Designing a minibinder for an Erysipelotrichaceae alkaline-shock protein

The target is an alkaline-shock protein from the bacterial family Erysipelotrichaceae. Its binding site combines strands and loops near the start of the chain with a largely hydrophobic patch on neighboring helices.

Target sequence: MAQEYIAMNTKEKGLVALSTEVFSSIAAVCVEEDQAVELADKKAFKNAIQSKVVNDRLHIIVNVKVKYNSNVPDVASNLQRKIYENIKHMCDIEPEEIDIRVIGFDFKE

Starting binder, 88 residues: MSLEVLRRIIELAKRALDDPEAYRELDALAREVIAREGGRIYRRRRPDGVEITVYELSPKMAIGPVPYSGEEPELAELLAALEEEEEQ

Structure prediction before any mutation:
Amino acid sequence: MAQEYIAMNTKEKGLVALSTEVFSSIAAVCVEEDQAVELADKKAFKNAIQSKVVNDRLHIIVNVKVKYNSNVPDVASNLQRKIYENIKHMCDIEPEEIDIRVIGFDFKE
Amino acid sequence: MSLEVLRRIIELAKRALDDPEAYRELDALAREVIAREGGRIYRRRRPDGVEITVYELSPKMAIGPVPYSGEEPELAELLAALEEEEEQ
């Protein structure tokens, strides 16, 4: 991992920097609020979400399980958009890539 | 913590560089979150006059004043120094 932080707000008086964990946390909250998905590892979201910064560009991989009877493409696309919009709105950063990886299905419910 | 609380923290951090009241509000909110959910605050004043506050929440943030020379340090260098001291 080349960078651990991104400068979000740099001014003459100083700077505000966000760790890559910020973006993983935003993504995790987006998944938790979505009724159709769950993180691949509920106990340690750091294992399910990888955020890295390369050349000041944010890349996010989110590993999820999707509920049985869900429209998988729609669920993945909606989650991707939600994560993108929240990061852009909150941090003024446009992710280069958000990769939603469906690694399994949740059959209980 | 909820997405709404996280958004508020980031909004305050954006203003904290220009507004001492926003900095105080950020610090108060971070302490409230730490009391409920855990975490800690690192505060360090470097010899060159740069003051850094790192909020170890989920997410982590670093806030510092302008360097006395008018030059801004590279973000990675500044935060790496904080991590080295944490190891000791």

In the starting design, the binder's first helix lays Leu3, Leu6 and Ile10 against the patch around target Met90, while its third strand pairs with the backbone of target Leu15 and Ala17. Every structure and outcome here is computed, and none is measured.

Each candidate is made from the best design so far, the incumbent, and is compared with it. All swaps are in the binder, and residues belong to the binder unless identified as the target's.

1. What happens on swapping alanine 13 to tryptophan? The swap is expected to hurt binding. Ala13, in the first helix, only grazes target Val16, and with tryptophan there the binder can no longer be placed reliably on the target. The large ring probably lacks room, though there are no dependable contacts to confirm this. The starting design stays.

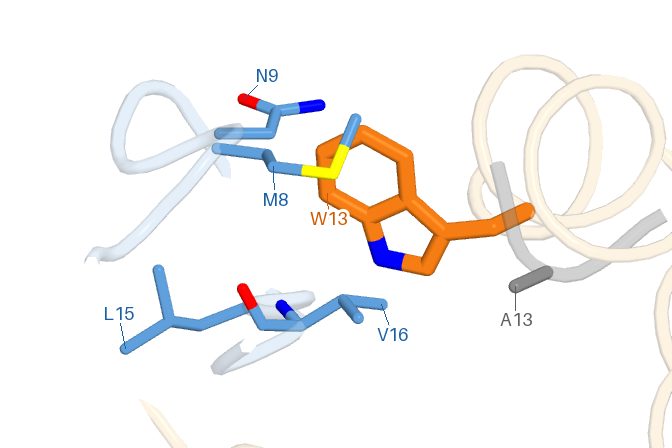
Alanine 13 to tryptophan, with the old side chain in gray, the new one in orange and target Met8, Asn9, Leu15 and Val16 in blue. Each close-up shows one of several predicted models, with close polar atoms joined by dashes; the description keeps to bonds found in a majority of the models.

2. How does lysine 60 to arginine fare? It is predicted to be harmless, with no real gain. Lys60, in the loop before the third strand, makes only glancing contacts. Arg60 forms backbone hydrogen bonds with target Ser19 and a salt bridge with target Glu21. These look attractive but do not translate into an advantage, so lysine is kept.

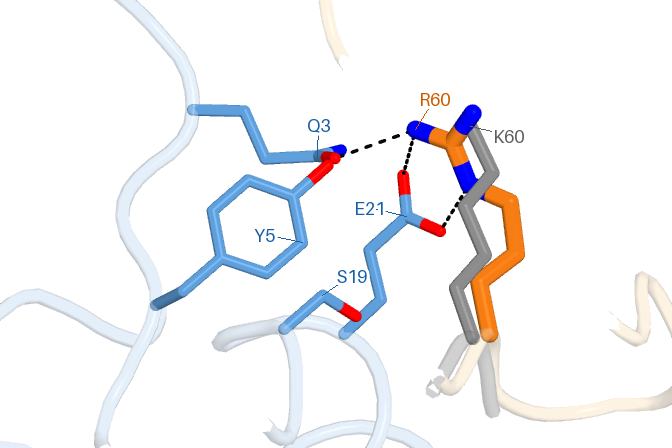
Lysine 60 to arginine, beside target Gln3, Tyr5, Ser19 and Glu21.

3. What comes of leucine 6 to tyrosine, leucine 17 to tyrosine and proline 65 to alanine? This candidate underperforms in silico and is dropped. In the incumbent, Leu6 rests on target Ile26 and Met90, Leu17 nestles against target Lys11 and Gly14 through Val16, and Pro65 skims target Gly14. Afterward, no trustworthy arrangement of the complex emerges. Bulkier, more polar tyrosines may fit the leucine sites poorly, but no swap is tested alone.

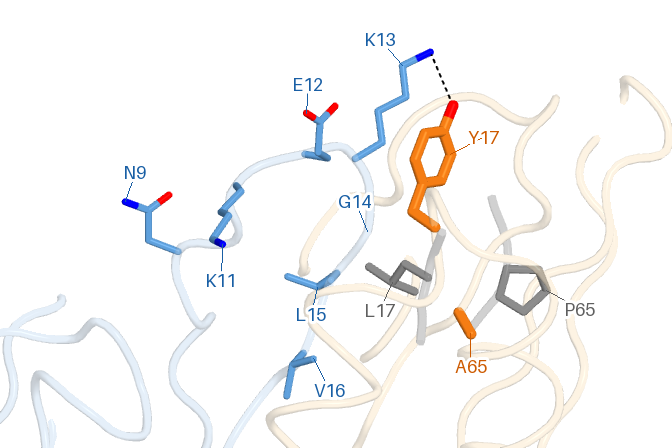
Leucine 17 to tyrosine and proline 65 to alanine, near the target stretch from Lys11 to Val16.

4. What is the effect of proline 59 to tyrosine, methionine 61 to valine and valine 66 to tryptophan? The set is predicted to be tolerated, leaving binding about level. Tyr59 keeps the loop's contact with target Val22 and adds target Glu21. In the third strand, Val61 meets target Leu18 as methionine does, while Trp66 turns a faint contact into backbone pairing with target Lys13 and packing against target Leu15. The extra contacts bring no net benefit, and the incumbent stands.

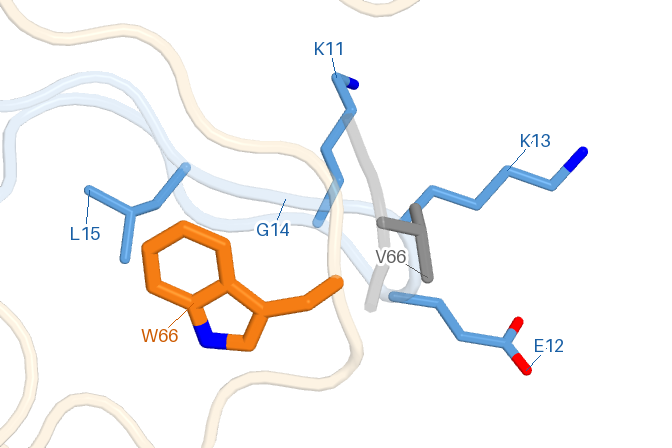
Valine 66 to tryptophan, with the target stretch from Lys11 to Leu15.

5. How about leucine 6 to alanine, isoleucine 10 to serine and proline 65 to lysine? Together they are predicted to diminish binding, and they are discarded. Leu6 and Ile10 cover target Met8, Ile26, Met90 and Cys91 between them, whereas Pro65 hardly reaches the target. The candidate's position on the target becomes uncertain. Small or polar side chains plausibly leave the hydrophobic patch uncovered, although Lys65 may contribute too.

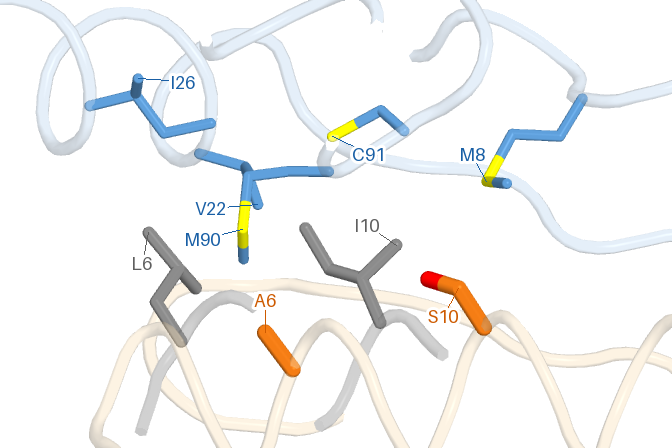
Isoleucine 10 to serine and leucine 6 to alanine, with target Met8, Ile26, Met90 and Cys91.

6. What does proline 65 to valine do? It is predicted to boost binding greatly, and this candidate becomes the incumbent. Pro65 brushes target Gly14 and Val65 merely brushes target Leu15, but the binder shifts on the target. Its strand pairing slides along, so that Ala62 faces target Ser19 in place of target Ala17. Ala13 settles onto target Val16, and Leu17 trades target Leu15 for target Thr10 and Lys13. Hydrogen bonds from Arg7 to target Asn86 and from Lys14 to target Asn9 disappear. Proline lacks an amide hydrogen and constrains the backbone, while valine favors strands, so the gain probably comes from a more regular strand.

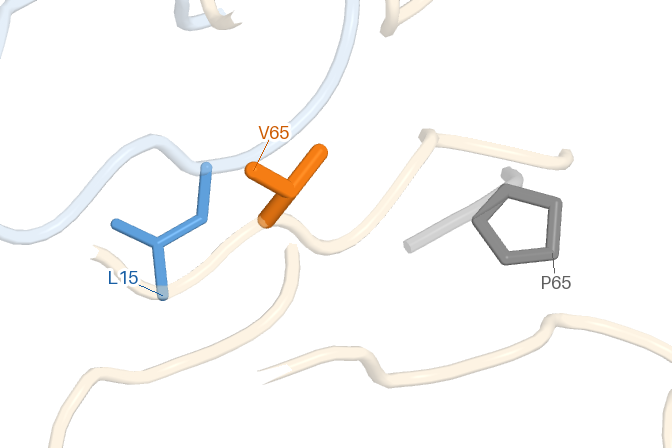
Proline 65 to valine near target Leu15, with the old binder laid onto the new pose.

7. What follows from leucine 6 to alanine, glutamate 56 to aspartate and leucine 75 to alanine? The combination is predicted to be very damaging and is not kept. Leu6's packing against target Met90 dwindles to a light touch. In the third helix, Ala75 loses the leucine's contact with target Tyr5, and Lys60 also gives up its backbone bonds to target Gln3 and Ser19. Position 56 has no lasting target contact either way, so trimming the leucines is the likelier cause.

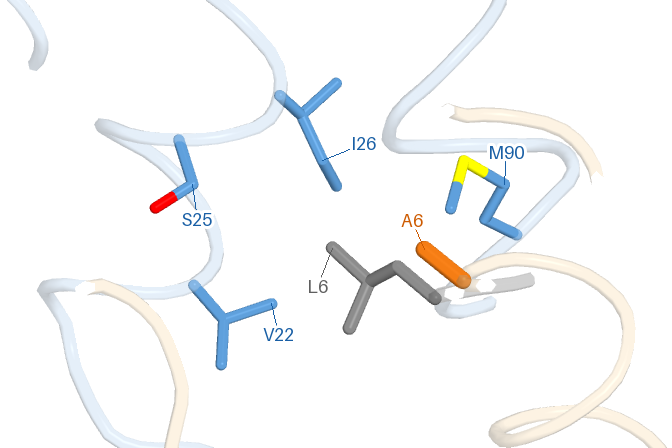
Leucine 6 to alanine, facing target Val22, Ser25, Ile26 and Met90.

8. How do glutamate 37 to lysine, alanine 62 to isoleucine and leucine 82 to methionine fare? They are expected to help, and all three pass into the new incumbent. Ile62 preserves alanine's contact with target Tyr5 and its backbone bonds to target Ser19. Met82 touches target Tyr5 less than leucine does, and position 37, in the second helix, stays out of the interface. The contacts do not explain the gain. Isoleucine's preference for strands might, but its share is not isolated.

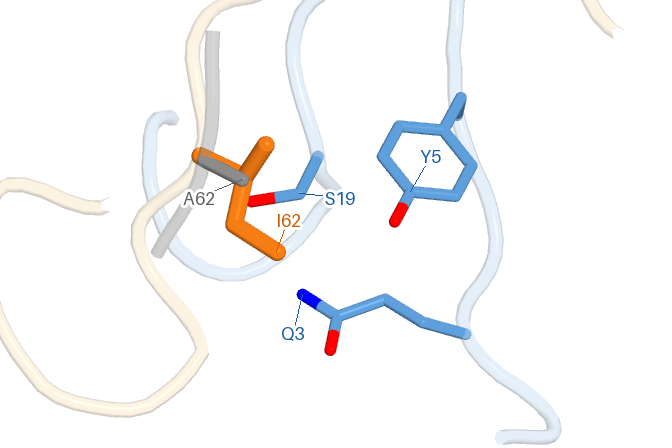
Alanine 62 to isoleucine, beside target Gln3, Tyr5 and Ser19.

9. What about isoleucine 34 to alanine, valine 66 to isoleucine and glutamate 85 to alanine? Predicted binding is essentially unchanged, so the incumbent remains. Positions 34 and 85 make no consistent target contact before or after. Ile66, branched like valine, keeps both backbone pairing and packing with target Leu15. Along the third helix, Leu75 and Leu78 leave target Tyr5 as Met82 takes it up, and Leu78 moves to target Leu15 and Ala17, apparently an even exchange.

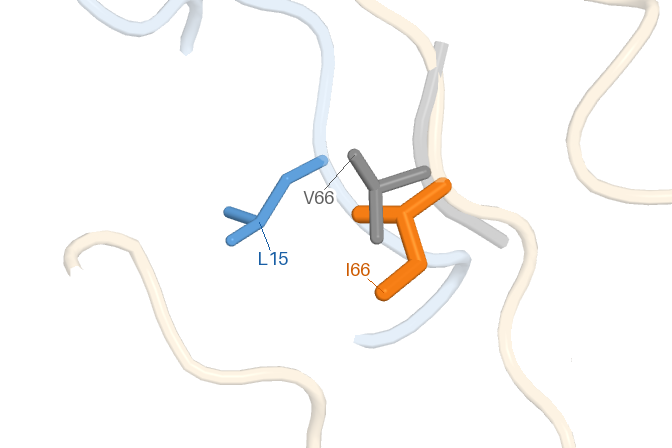
Valine 66 to isoleucine, next to target Leu15.

10. What does lysine 60 to arginine do in the present incumbent? Once more it is predicted to be harmless but no improvement, and it is not adopted. Arg60 retains the backbone bond to target Ser19 and the packing against target Glu21. It loses the bond to target Gln3 and brings its positive charge near target Lys46, at no evident overall cost.

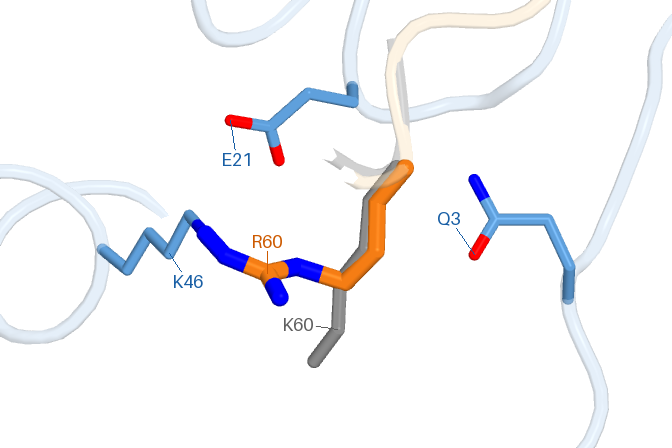
Lysine 60 to arginine, with target Gln3, Glu21 and Lys46.

11. What results from leucine 3 to phenylalanine, leucine 17 to methionine and isoleucine 63 to leucine? The candidate underperforms badly in silico and is set aside. Phe3 keeps leucine's contacts with target Ile26, Val29 and Met90. Met17, however, loses target Thr10 and Val16, Leu63 comes away from target Leu18, and the salt bridge from Asp18 to target Lys13 breaks. Since all these side chains remain hydrophobic, shape at positions 17 and 63 may be what matters.

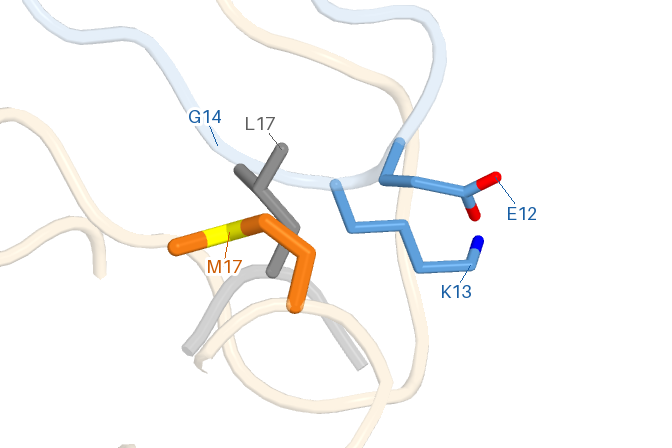
Leucine 17 to methionine near target Glu12, Lys13 and Gly14, with the old binder laid onto the new pose.

12. How does valine 65 to tyrosine turn out? This swap is predicted to be harmful, so valine stays. Either side chain makes only slight contact with target Leu15, but with tyrosine the neighboring Val66 stops packing against that residue. Position 65 seems to act indirectly, with compact valine seating the strand better than either proline or a large aromatic residue.

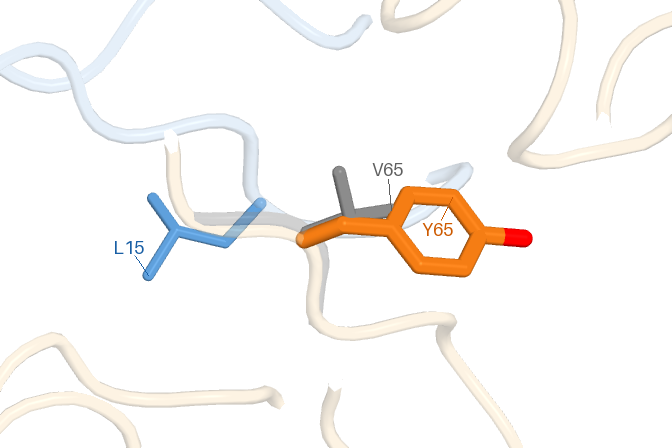
Valine 65 to tyrosine, beside target Leu15.

13. What happens with leucine 17 to isoleucine, aspartate 18 to glutamate and leucine 78 to phenylalanine? These swaps are expected to hurt, and the incumbent holds. Ile17 exchanges target Thr10 for target Leu15, while Phe78 moves from target Tyr5 to target Leu15 and Ala17. Glu18 has aspartate's charge yet loses the salt bridge to target Lys13, and Tyr68 loses its backbone bond and packing with that same lysine. A looser hold on this target loop is a plausible cause.

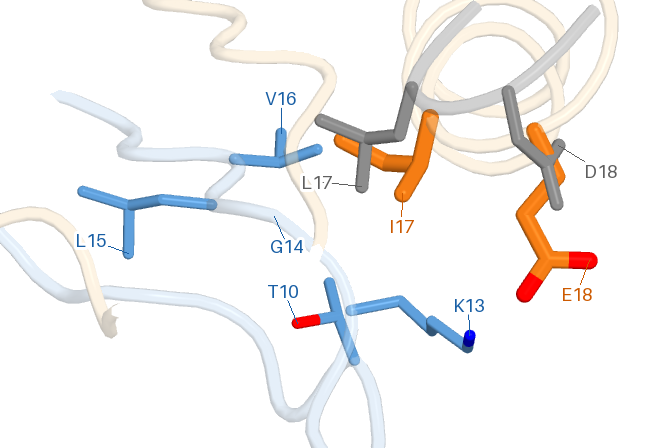
Leucine 17 to isoleucine and aspartate 18 to glutamate, with target Thr10 and Lys13 through Val16.

14. Where do lysine 14 to phenylalanine, leucine 17 to valine and glycine 64 to serine lead? They are predicted to diminish binding and are left behind. Phe14 spreads over target Met8, Thr10, Val16 and Cys91 but cannot make lysine's salt bridge to target Asp92. The shorter Val17 no longer reaches target Thr10 or Val16. Ser64 keeps the backbone pairing with target Ala17, while Ile10 slips off target Met8 and Ile62 off target Tyr5. The new aromatic packing apparently fails to offset these losses.

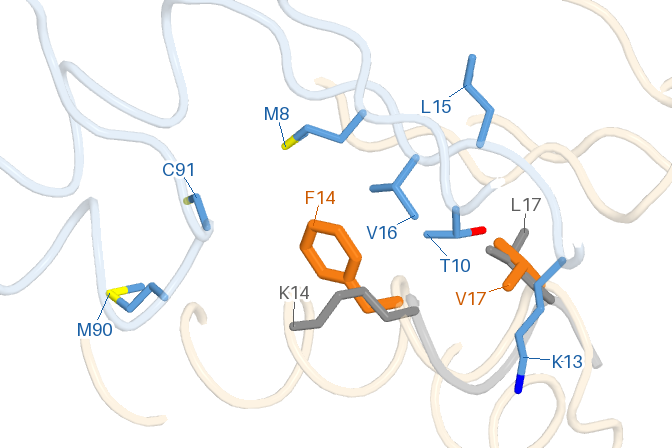
Leucine 17 to valine and lysine 14 to phenylalanine, among target Met8, Thr10, Lys13, Val16 and Cys91.

15. What is the outcome of lysine 60 to arginine, methionine 61 to phenylalanine and glycine 64 to phenylalanine? The trio is predicted to be severely damaging and is rejected. Arg60 drops the bond to target Gln3, and Phe61 keeps target Val22 and Ser25 but loses target Glu21. Phe64 adds packing to its backbone bond with target Ala17, yet in the first helix Leu3, Ala13 and Leu17 part from target Ile26, Val16 and Thr10, respectively. Because Arg60 alone is neutral, suspicion falls on the rings, which may push the helix out of place.

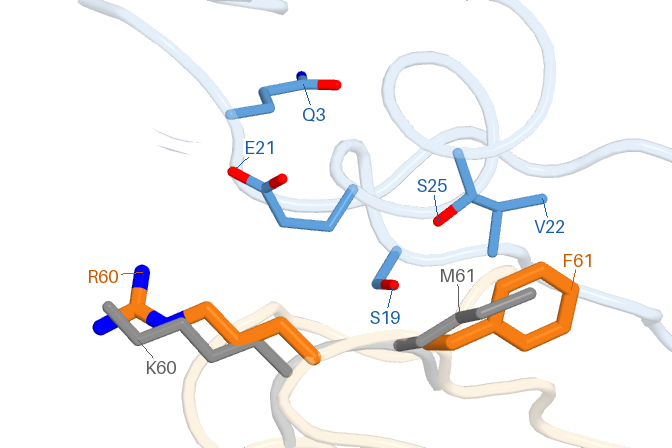
Lysine 60 to arginine and methionine 61 to phenylalanine, with target Gln3, Ser19, Glu21, Val22 and Ser25.

16. How do lysine 14 to arginine, isoleucine 62 to proline and methionine 82 to valine perform? They underperform by a wide margin in silico, and none is kept. Arg14 has only marginal contacts where lysine packs against target Met8 and pairs with target Asp92. Pro62 retains backbone bonding to target Ser19 but leaves target Tyr5, as does Val82, and Lys60 lets go of target Ser19 and Glu21. Both the missing salt bridge and a proline in the pairing strand could be responsible.

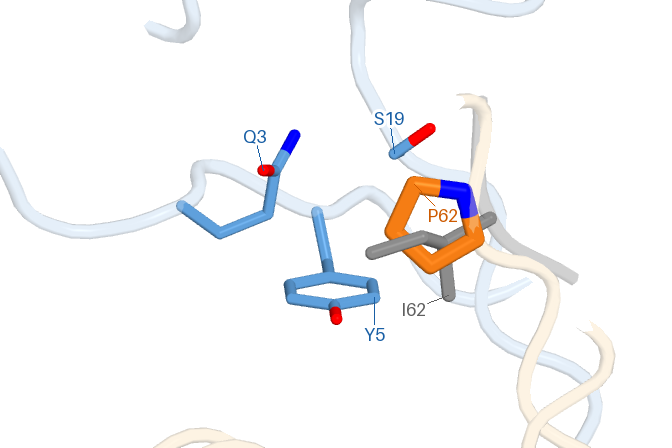
Isoleucine 62 to proline, near target Gln3, Tyr5 and Ser19.

17. What comes of lysine 60 to phenylalanine, isoleucine 62 to phenylalanine and glycine 64 to alanine? This set is predicted to be tolerated, without displacing the incumbent. The backbone bonds to target Gln3, Ser19 and Ala17 all survive. Phe60 leans on target Gln3 instead of target Glu21, and Phe62 keeps target Tyr5 while adding packing against target Gln3 and Ser19. Pro73 and Leu78 lose their packing, which may cancel any gain.

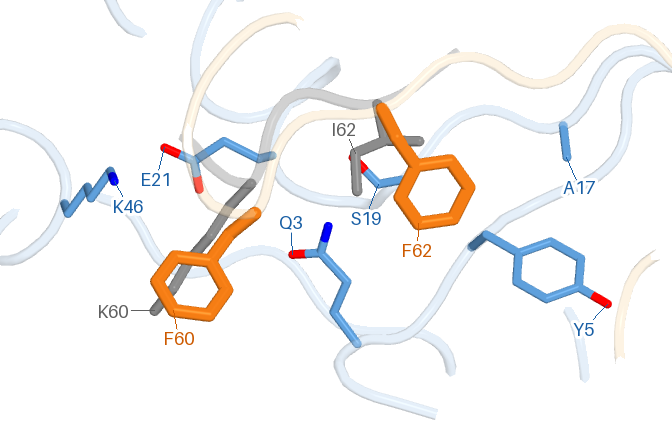
Isoleucine 62 to phenylalanine and lysine 60 to phenylalanine, with target Gln3, Tyr5, Ser19 and Glu21.

18. What does valine 66 to isoleucine do by itself? It is expected neither to help nor to hurt, and valine is retained. Both residues pair with the backbone of target Leu15 and pack against it. Both are hydrophobic and suit a strand, and the additional carbon finds no new partner.

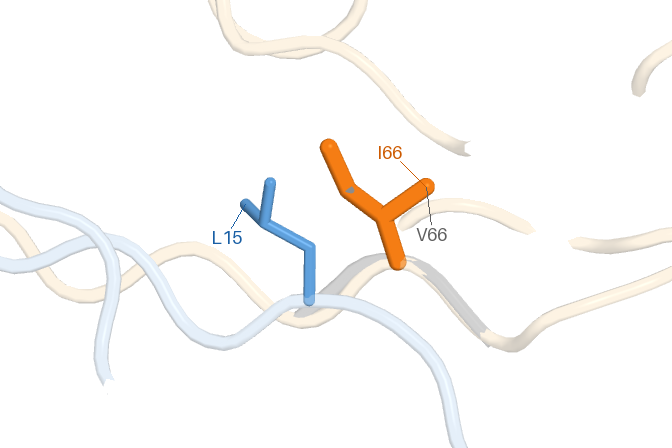
Valine 66 to isoleucine, shown with target Leu15.

19. How about leucine 6 to methionine, proline 73 to tyrosine and leucine 75 to tyrosine? The combination is predicted to be harmful, leaving the incumbent in place. Met6 keeps target Ile26 and Met90 and adds target Ser25. Tyr75 trades packing against target Tyr5 for a hydrogen bond to its backbone and contacts with target Ala7 and Leu15. Tyr73 abandons the loop proline's seat on target Gly14 and Leu15, and Val66 also loses its packing there. Disruption around the target strand seems the likeliest explanation, though the swaps cannot be separated.

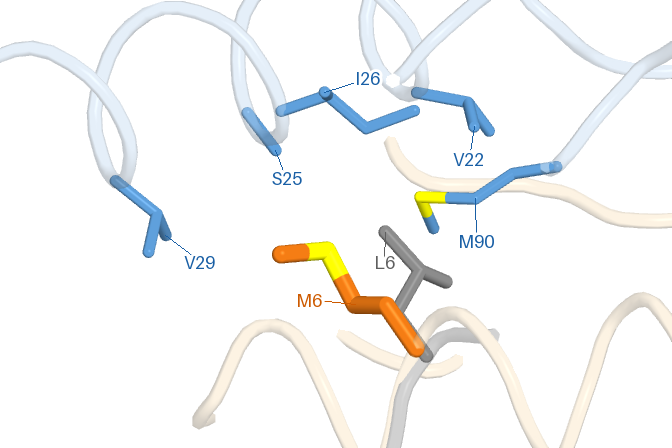
Leucine 6 to methionine, facing target Val22, Ser25, Ile26, Val29 and Met90.

The best design overall is candidate 8, which far outperforms the start in silico. It carries proline 65 to valine, glutamate 37 to lysine, alanine 62 to isoleucine and leucine 82 to methionine, and its interface is predicted with confidence.

Final sequence: MSLEVLRRIIELAKRALDDPEAYRELDALAREVIARKGGRIYRRRRPDGVEITVYELSPKMIIGVVPYSGEEPELAELLAAMEEEEEQ

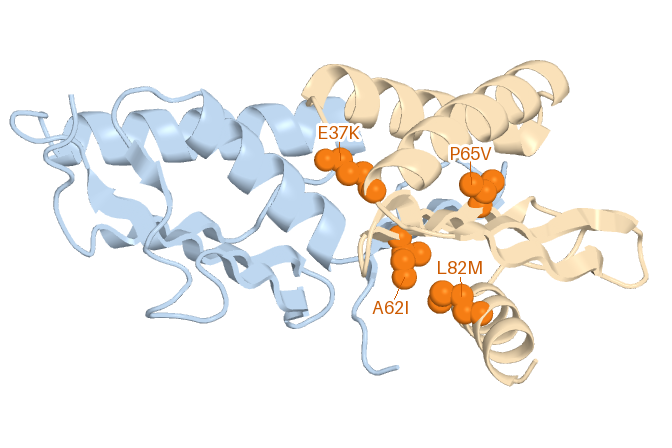
The whole final complex, with the target in pale blue, the binder in pale orange and side chains that differ from the start as orange spheres.

What, then, does this target want from a binder? The predictions favor a regular strand, with the backbones of Ile62, Gly64, Val66 and the following loop's Tyr68 paired to target Ser19, Ala17, Leu15 and Lys13. Valine at position 65 is the clearest single preference, despite hardly touching the target. Position 66 accepts valine or isoleucine, position 60 is permissive, and phenylalanine at 62 and alanine at 64 are tolerated in combination.

Beside the strand, the predictions favor aliphatic side chains: Leu3, Leu6 and Ile10 around target Met90, a small Ala13 on target Val16, Leu17 against the target loop, Ile63 on target Leu18, and leucines 75, 78 and 79 around target Tyr5. Pro73 covers target Gly14 and Leu15, while Lys14 and Asp18 supply matching charges for target Asp92 and Lys13.

The predictions argue against proline in the pairing strand, tryptophan at 13 and tyrosine at 65. Less certainly, because the swaps come in groups, they disfavor shrinking the hydrophobic anchors, reshaping Leu17, placing a large ring at 64 or giving up the salt bridges. An added contact is no guarantee of better predicted binding, so each swap is best judged by what it does to the whole interface.